The surface that the binder covers is a groove-like patch of mixed character on the target, a histidine kinase-like ATPase domain protein from Leptospira vanthielii. Greasy and aromatic side chains share it with both acids and bases, and a flexible, glycine-rich loop runs along it. The binder is a small helical protein of 76 residues. Every structure here, and every verdict on binding, is computed and not measured at the bench.

The target's sequence: MEPNTEKVVKIPNNLDSLSLVRQEVKTFLIDDFPLDAVGKVIFCIDEIVTNIIEHGFPNKTNSLIQVRMIKTSKDLKFIITDSGIPFDPTKKKSDTWKHLYESGSDGGFGLRSVKKIMTVEYKRLVAESLNELTLSYTRINR

The starting binder's sequence: MDRSEEEILKEVRSKADEILREAKGSYKEAFKRVLKAAYEVMEEYGGELSDEFNIEMKMLLNEFRWLLRKKFAKEQ

Modelled complex:
Amino acid sequence: MEPNTEKVVKIPNNLDSLSLVRQEVKTFLIDDFPLDAVGKVIFCIDEIVTNIIEHGFPNKTNSLIQVRMIKTSKDLKFIITDSGIPFDPTKKKSDTWKHLYESGSDGGFGLRSVKKIMTVEYKRLVAESLNELTLSYTRINR
Amino acid sequence: MDRSEEEILKEVRSKADEILREAKGSYKEAFKRVLKAAYEVMEEYGGELSDEFNIEMKMLLNEFRWLLRKKFAKEQ
Repeated sequence: MEPNTEKVVKIPNNLDSLSLVRQEVKTFLIDDFPLDAVGKVIFCIDEIVTNIIEHGFPNKTNSLIQVRMIKTSKDLKFIITDSGIPFDPTKKKSDTWKHLYESGSDGGFGLRSVKKIMTVEYKRLVAESLNELTLSYTRINR
Repeated sequence: MDRSEEEILKEVRSKADEILREAKGSYKEAFKRVLKAAYEVMEEYGGELSDEFNIEMKMLLNEFRWLLRKKFAKEQ
């Protein structure tokens, strides 16, 4: 059985709190993963959590976003849960660069790139009224 | 990523740095200017851009997103 290490971070659903998640992810990875992989994972987490904050709470309620981080010698997994409305970012169509510029959107512009870096799975936990996103990364170079 | 793509990234970074230095008003307006700069530089080159370039550009824009948010949070 392969041992794992786990950490859980909870933040309010606002962008000012996302810097804590970035710092915790970096600390969780920096001693075990190459710097370029750490940078790419932080980008993925930034994009996903920003998307949740920008789109998941249209009524601006005070809710928490939980980021569970799990690593083994080979694998890395992030399980991100939020109590927002049902919203599956993996179904969002990518905008062209022109559309991004014209709309001024700062959420979701990198979701297609996230899917090229990590495996992303969405699940709506109906009984709990939660969204769950699982991001997975296997230590395969590049 | 070829030299042209690296030059695009460098030019966008330079323009985004200037926008960051001079930013006024709101985070959202400043970031829109960064997106505009990136779009205009990419249009100027006109060529097909690789998947690797798209990832690198998005990571660059994400870094400026955070720098701008940090700047405007301090200035409240």

On the target, F43, W97, Y101, F109 and I117 offer greasy or aromatic surface. D36, D46, E47 and D106 bring negative charge, while R22, K40, K98 and K116 bring positive charge. The binder meets them with its second and third helices. In the second, Y39 and M42 lie against W97. In the third, K58 and M59 reach F43, R65 pairs with E47, W66 sits by L18 and R22, and D51 pairs with K116. Each step below asks what a replacement does to the working design, which at first is the starting binder.

Problem: L35, in the second helix, and W66, in the third, both have greasy side chains facing the target. What happens with L35I + W66S?

Solution: The predicted effect is negative, and the working design stays as it is. Before the step, L35 only grazes L100, Y101 and S105, while W66 lies on L18 and R22 and hydrogen-bonds to D46. Afterwards the model settles on no placement it trusts, so no new contacts can be read. Serine is far smaller than tryptophan and probably cannot fill its place, but the pair is tested together and the loss cannot be assigned.

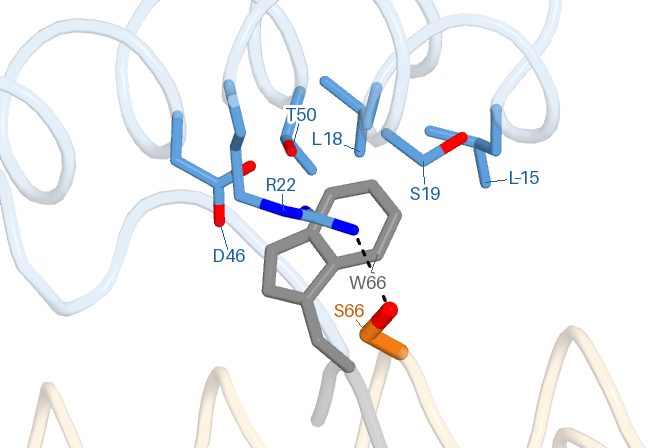
Close-up of W66S near L18, R22 and D46 of the target, with the old side chain in gray, the new one in orange and the target's residues in blue. Throughout, dashed lines are the polar contacts of just the one model drawn; the description keeps to bonds found in a majority of the models.

Problem: K58 sits in the middle of the third helix, facing the target. Does it need its charge, or only its length? The replacement is K58L.

Solution: By the model, the change is close to neutral, and K58 is kept. Both side chains lie against F43, W97, F109 and G110. Lysine also hydrogen-bonds to the backbone of F109, and leucine cannot. A plausible reading is that leucine's better match to the aromatic neighbors makes up for the lost bond.

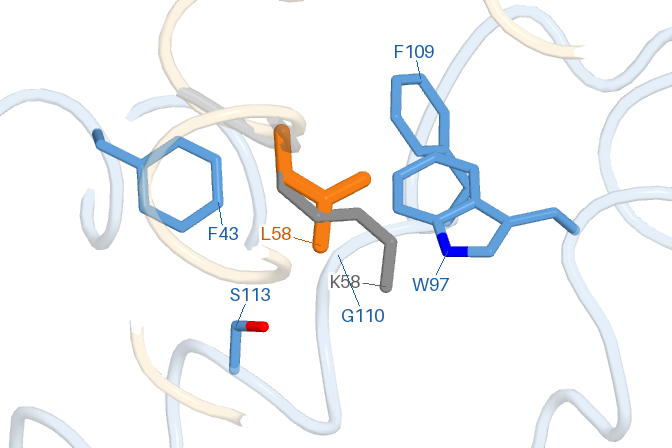
Close-up of K58L beside F43, W97, F109 and G110 of the target.

Problem: F31 is in the second helix and N62 in the third. What does F31M + N62Q do, trading an aromatic ring for a flexible chain and lengthening an amide by one carbon?

Solution: The new binder is more likely to bind, by the model, and becomes the working design. F31 rests on D106 and F109, and M31 finds no lasting partner there. N62 touches F43 and hydrogen-bonds to D46. Q62 stays against both and hydrogen-bonds to R22, E47 and the backbone of F43, while R65 adds a salt bridge with D46 to the one it has with E47. The longer amide probably reaches more partners, though the step does not separate its share from that of M31.

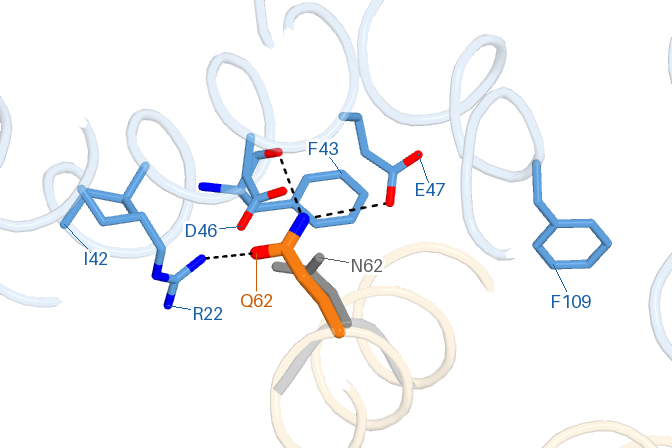
Close-up of N62Q among R22, F43, D46 and E47 of the target.

Problem: I55 and M59 lie one turn apart on the third helix. How does the working design take I55V + M59E, a small trim and a new negative charge?

Solution: This pair is expected to hurt badly, and it is not carried forward. I55 lies against S113 and I117, and M59 against K40 and F43. With both replaced, the model finds no dependable pose. Glutamate could suit K40 by charge, but it is a poor match for the greasy ring of F43, which may be part of the trouble. This step alone cannot say which replacement matters.

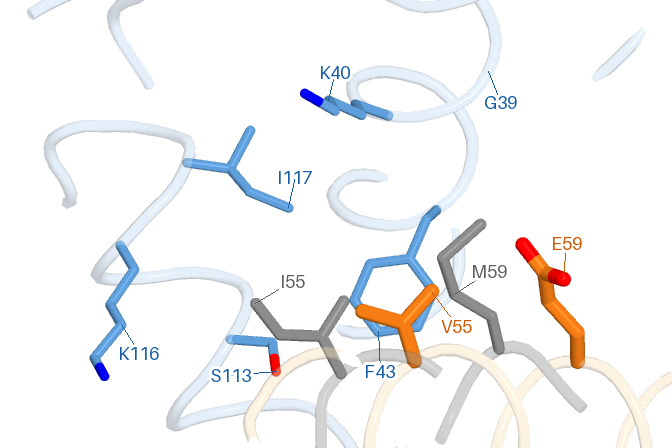
Close-up of I55V and M59E near K40, F43, S113 and I117 of the target.

Problem: K32, in the second helix, faces the glycine-rich loop. Does the kind of positive charge matter here, as tested by K32R?

Solution: Hardly at all, it seems: the predicted effect is about nil, and lysine stays. K32 rests on G104, whereas R32 leans on Y101 instead, and R65 gains a hydrogen bond to the backbone of D106. Both side chains are long and positive, which probably explains why so little changes.

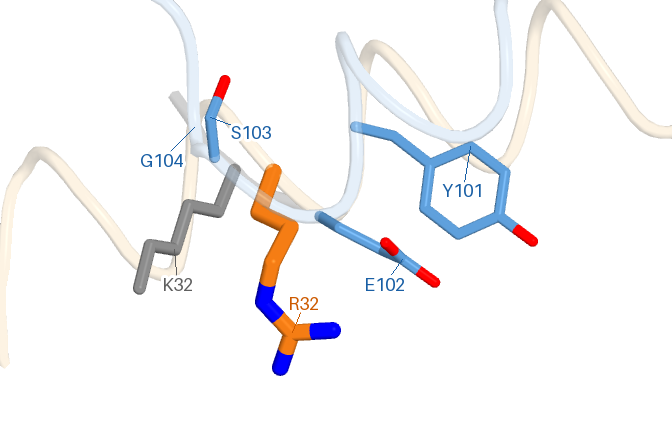
Close-up of K32R near Y101 and G104 of the target.

Problem: Two positions in the third helix are now made greasier or bulkier, with I55F + Q62L. Can the interface absorb both?

Solution: The model says no, and by a wide margin, so the working design is unchanged. I55 starts out against S113 and I117, and Q62 starts out bonded to R22, E47 and the backbone of F43. Neither new side chain has a placement that can be relied on. Leucine cannot make glutamine's hydrogen bonds, a likely cost, but the larger ring at 55 could be to blame as well.

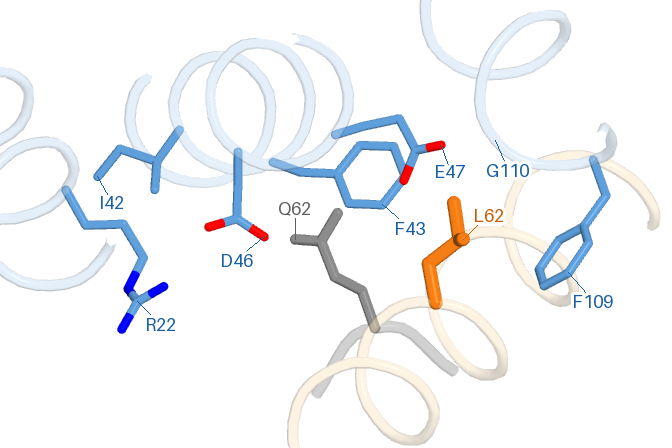
Close-up of Q62L among R22, F43, D46 and E47 of the target.

Problem: Four replacements come at once: K28R, Y39F and M42N in the second helix, and R69L near the end of the third. What is their joint effect?

Solution: Together they make the binder much less likely to bind, by the model, and none is kept. Beforehand, K28 brushes S103 and G104, Y39 covers W97 and Y101, M42 also lies on W97, and R69 rests on L15. Afterwards no pose is credible. Polar asparagine is a weaker partner than methionine for the ring of W97, so M42N is one suspect among four.

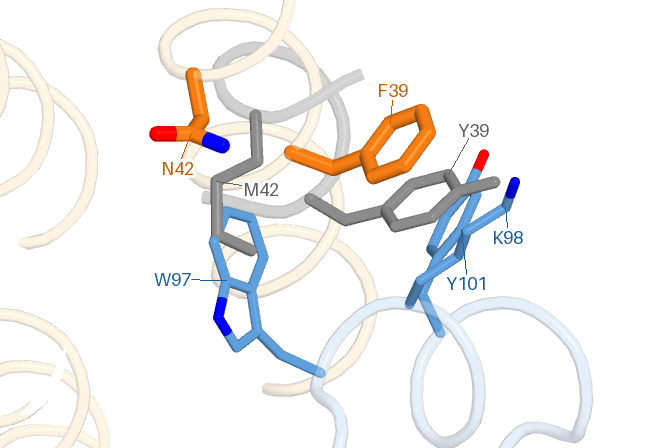
Close-up of Y39F and M42N beside W97, K98 and Y101 of the target.

Problem: Another set of four spans both helices: Y27I + K32G + K36R in the second, and D51S at the start of the third. Does the working design tolerate it?

Solution: The predicted effect is strongly negative, and the set is dropped. The old contacts are a hydrogen bond from Y27 to D106, K32 on G104, K36 on Y101, and a salt bridge from D51 to K116. The model offers no firm pose to replace them. Serine carries no charge to pair with K116, which probably costs something, yet the shares of the four remain unknown.

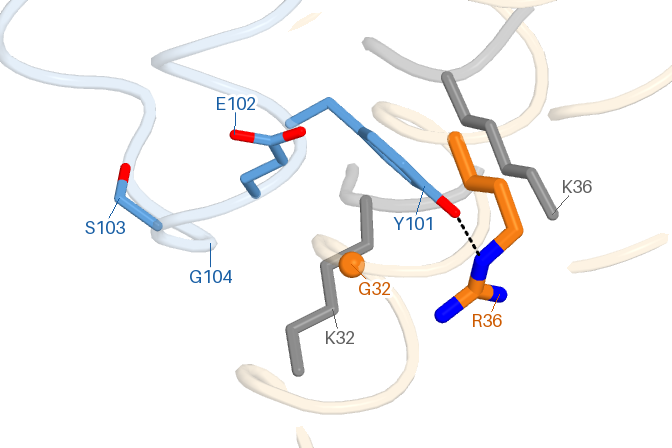
Close-up of K32G and K36R near Y101 and G104 of the target.

Problem: What does I55V do when it is made alone, taking a single carbon from the side chain?

Solution: Next to nothing, by the model, and isoleucine remains in the working design. Both I55 and V55 lie against S113 and I117, and their similar shape and greasiness likely account for the tie. The result also sheds light on I55V + M59E, tried on this same working design: since the valine is harmless alone, the heavy loss there more likely comes from M59E, or from the two combined.

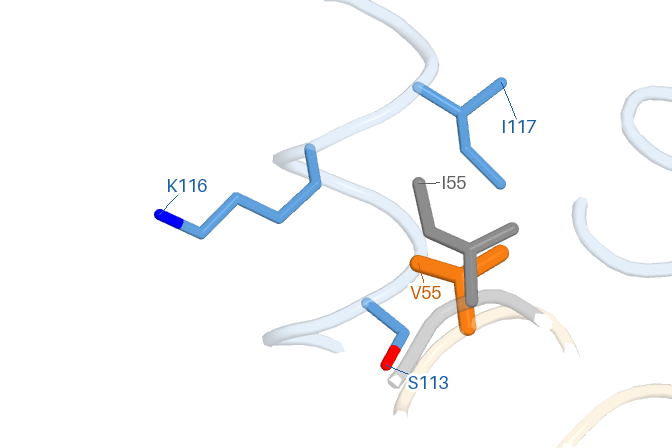
Close-up of I55V beside S113 and I117 of the target.

Problem: Y39 is in the second helix. What if its aromatic ring gives way to a short polar amide, in the single replacement Y39N?

Solution: The binder is expected to suffer severely, and Y39 is retained. The tyrosine lies across W97 and Y101, two aromatic residues of the target. For N39 the model gives no trustworthy placement. Asparagine has no ring and little greasy surface to offer these neighbors, which is the likely reason. Here only one residue changes, so the loss belongs to it.

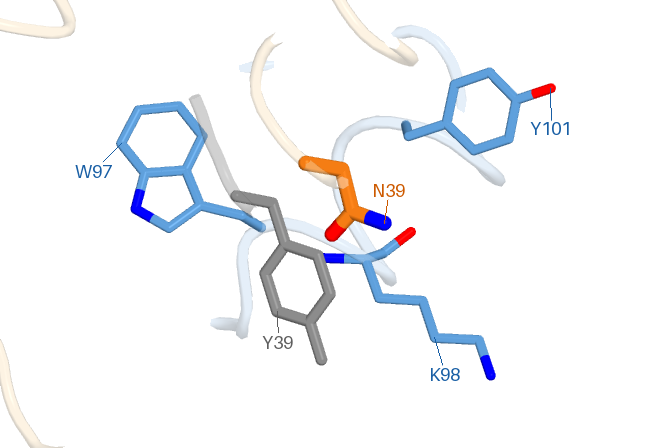
Close-up of Y39N beside W97, K98 and Y101 of the target.

Problem: E56, in the third helix, has no lasting contact with the target. Can E56Q, which removes a charge and keeps the size, make any difference?

Solution: It can: the predicted effect is positive, and Q56 joins the working design. The new side chain only grazes D36 and K40. Nearby, E52 gains a salt bridge with K40, and R65 a hydrogen bond to the backbone of D106. Taking a negative charge away from the neighborhood of D36 probably eases some repulsion, so even a residue with few contacts of its own can matter.

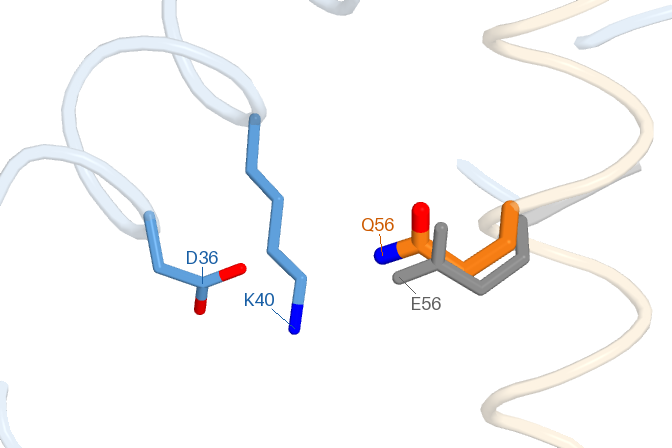
Close-up of E56Q near D36 and K40 of the target.

Problem: The next step combines K28R + L35I in the second helix with L61Q in the third and A73K in the tail. How does the working design respond?

Solution: The group is expected to help, and all four are carried forward. K28 only brushes S103 and G104, whereas R28 forms a salt bridge with D106. L35 touches Y101, while I35 reaches W97, L100, D106 and G107. L61 lies on W97 and F109; Q61 keeps W97 and hydrogen-bonds to the backbone of G108. K73 just grazes D16. There are costs, as Y27 loses its bond to D106 and K58 its contacts with F109. The opposite charges of R28 and D106 suit each other, but no single replacement can claim the gain.

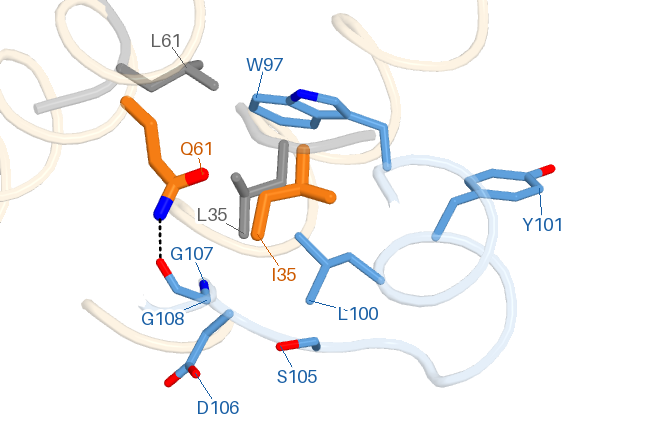
Close-up of L35I and L61Q near W97, L100, D106, G107 and G108 of the target.

Problem: I55 and M57 are both greasy residues of the third helix. What follows from I55A + M57I, one made much smaller and the other branched?

Solution: A large predicted loss follows, and the working design stands. I55 now touches K40, S113 and I117, and M57 lies on W97. After the step, the model commits to no pose. Alanine leaves much less greasy surface to meet I117, a probable part of the cost, although M57I may contribute too.

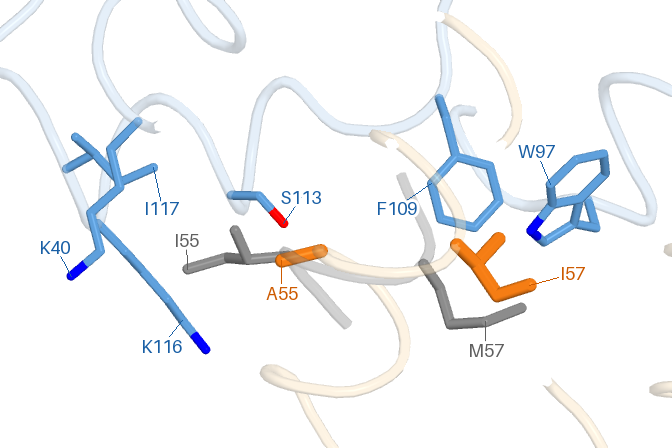
Close-up of I55A and M57I near K40, W97, S113 and I117 of the target.

Problem: K32R returns, now in company with Q61L, which restores the leucine of the starting binder. Is the pair an improvement?

Solution: It is less likely to bind, by the model, and is left out. K32 rests on G104 and D106, but R32 merely skims the stretch from Y101 to G104. L61 regains F109 and gives up the hydrogen bond to the backbone of G108. Y27 recovers its bond to D106, while R28 loses its salt bridge there. Perhaps the lost charge pairing outweighs the greasy contact gained, but the two replacements are not separated.

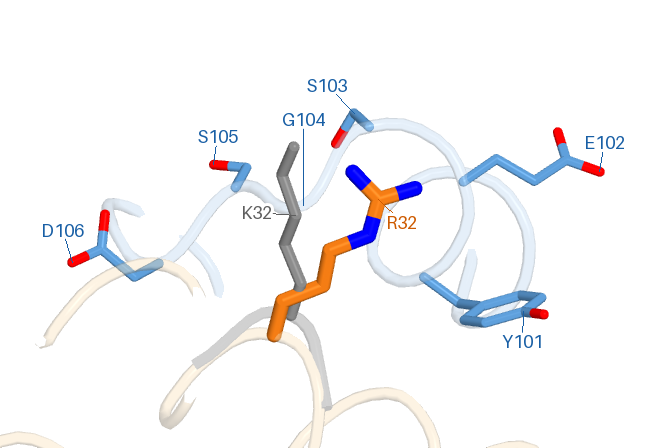
Close-up of K32R near Y101, E102, S103, G104 and D106 of the target.

Problem: What if the charge at position 32 is reversed, with K32D alone?

Solution: The predicted effect is negative, and lysine keeps its place. K32 lies against G104 and D106, and D32 has no lasting contact with the target. Aspartate is shorter and carries the same charge as D106, so repulsion is a reasonable explanation.

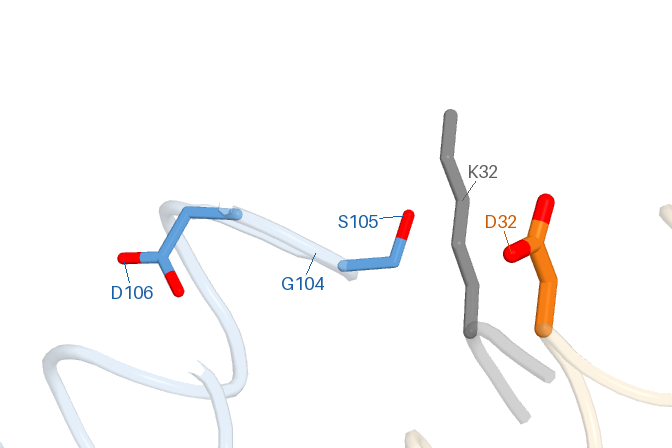
Close-up of K32D near G104 and D106 of the target.

Problem: Two tyrosines enter the second helix and two greasy side chains the third, as M31Y + K36Y + N54I + I55L. Does added bulk and greasiness pay?

Solution: Far from it, in the model's view, and the working design is untouched. M31 rests on D106, K36 on Y101, and I55 on K40, S113 and I117, while N54 just meets S113. No reliable pose emerges for the new set. The contacts do not show which replacement does the harm, or why.

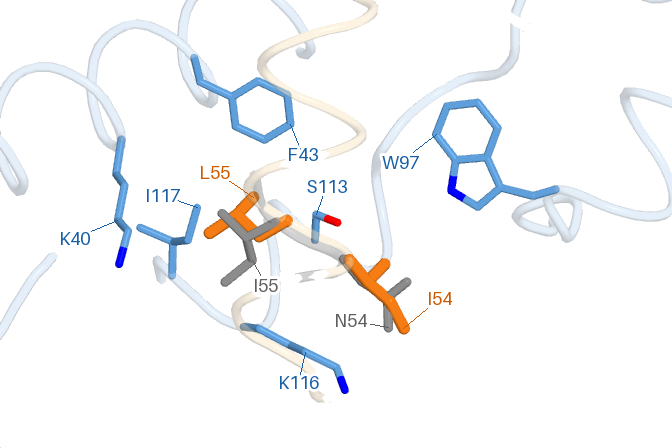
Close-up of N54I and I55L near K40, S113 and I117 of the target, with the variant laid onto the earlier design's pose.

Problem: Q62 sits among R22, D46 and E47. Would a full positive charge, Q62R, serve better beside the two acids?

Solution: The change is expected to hurt a great deal, and Q62 stays. R62 does form salt bridges with D46 and E47, but R65 loses its own to the same two acids. The hydrogen bonds to R22 and the backbone of F43 go as well. Placing a positive charge near R22 is probably unfavorable, though the contacts do not fully explain so large a loss.

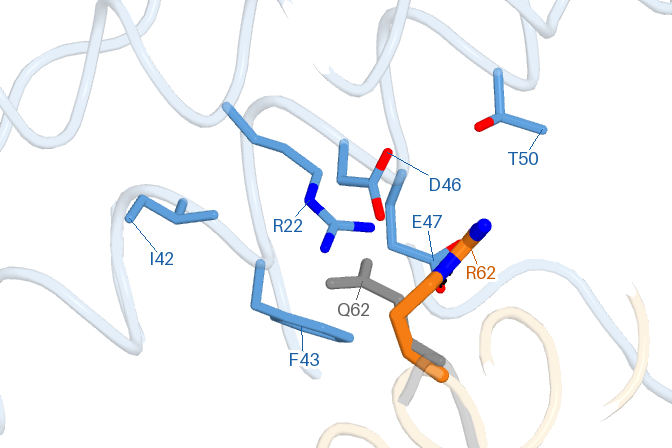
Close-up of Q62R among R22, F43, D46 and E47 of the target.

The best design is therefore the one that came out of K28R + L35I + L61Q + A73K, built on F31M + N62Q and E56Q. It is predicted to be far better than the starting binder.

The final binder's sequence: MDRSEEEILKEVRSKADEILREAKGSYREAMKRVIKAAYEVMEEYGGELSDEFNIQMKMLQQEFRWLLRKKFKKEQ

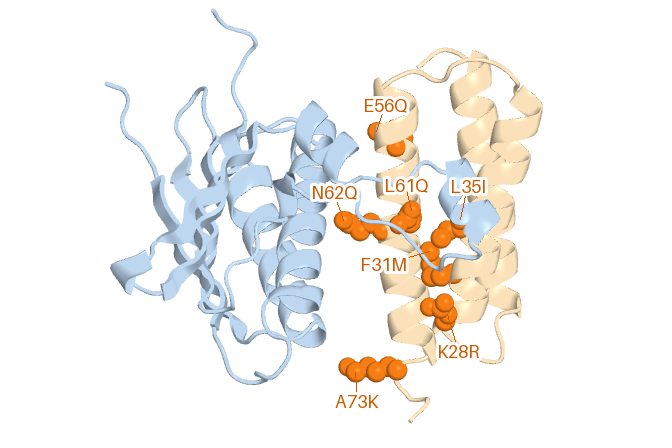
The whole final complex, with the target in pale blue, the binder in pale orange, and the side chains that differ from the start as orange spheres.

What does this target want from a binder? The predictions favor an aromatic residue at position 39 to cover W97 and Y101; asparagine there fails by itself. At 62 they favor a neutral amide of glutamine's length, able to bond with R22, E47 and the backbone of F43 while R65 holds D46 and E47. Arginine at 62 fails alone, and leucine fails in company with I55F.

Position 55 suits a medium-sized, branched greasy side chain against S113 and I117. Valine does as well as isoleucine, while phenylalanine, alanine and leucine appear only in losing groups. Position 58 accepts either lysine or leucine. Methionine at 59 looks worth keeping beside F43, since M59E is the likelier culprit in its pair.

Facing D106, the predictions favor positive charge. Lysine at 32 is the safe choice: aspartate does worse alone, and arginine is neutral in one setting and part of a losing pair in another. Arginine at 28 pairs with D106 in the best design, but also appears in a failed group, so its own value is unsettled. The same caution applies to isoleucine at 35 and glutamine at 61. Near D36, a neutral glutamine at 56 is preferred to glutamate.

What the predictions warn against is acid beside D106 or D36, loss of the ring over W97, and extra positive charge crowding R22. W66, D51, M42 and M57 have been changed only alongside others, so keeping them is prudent, not proven.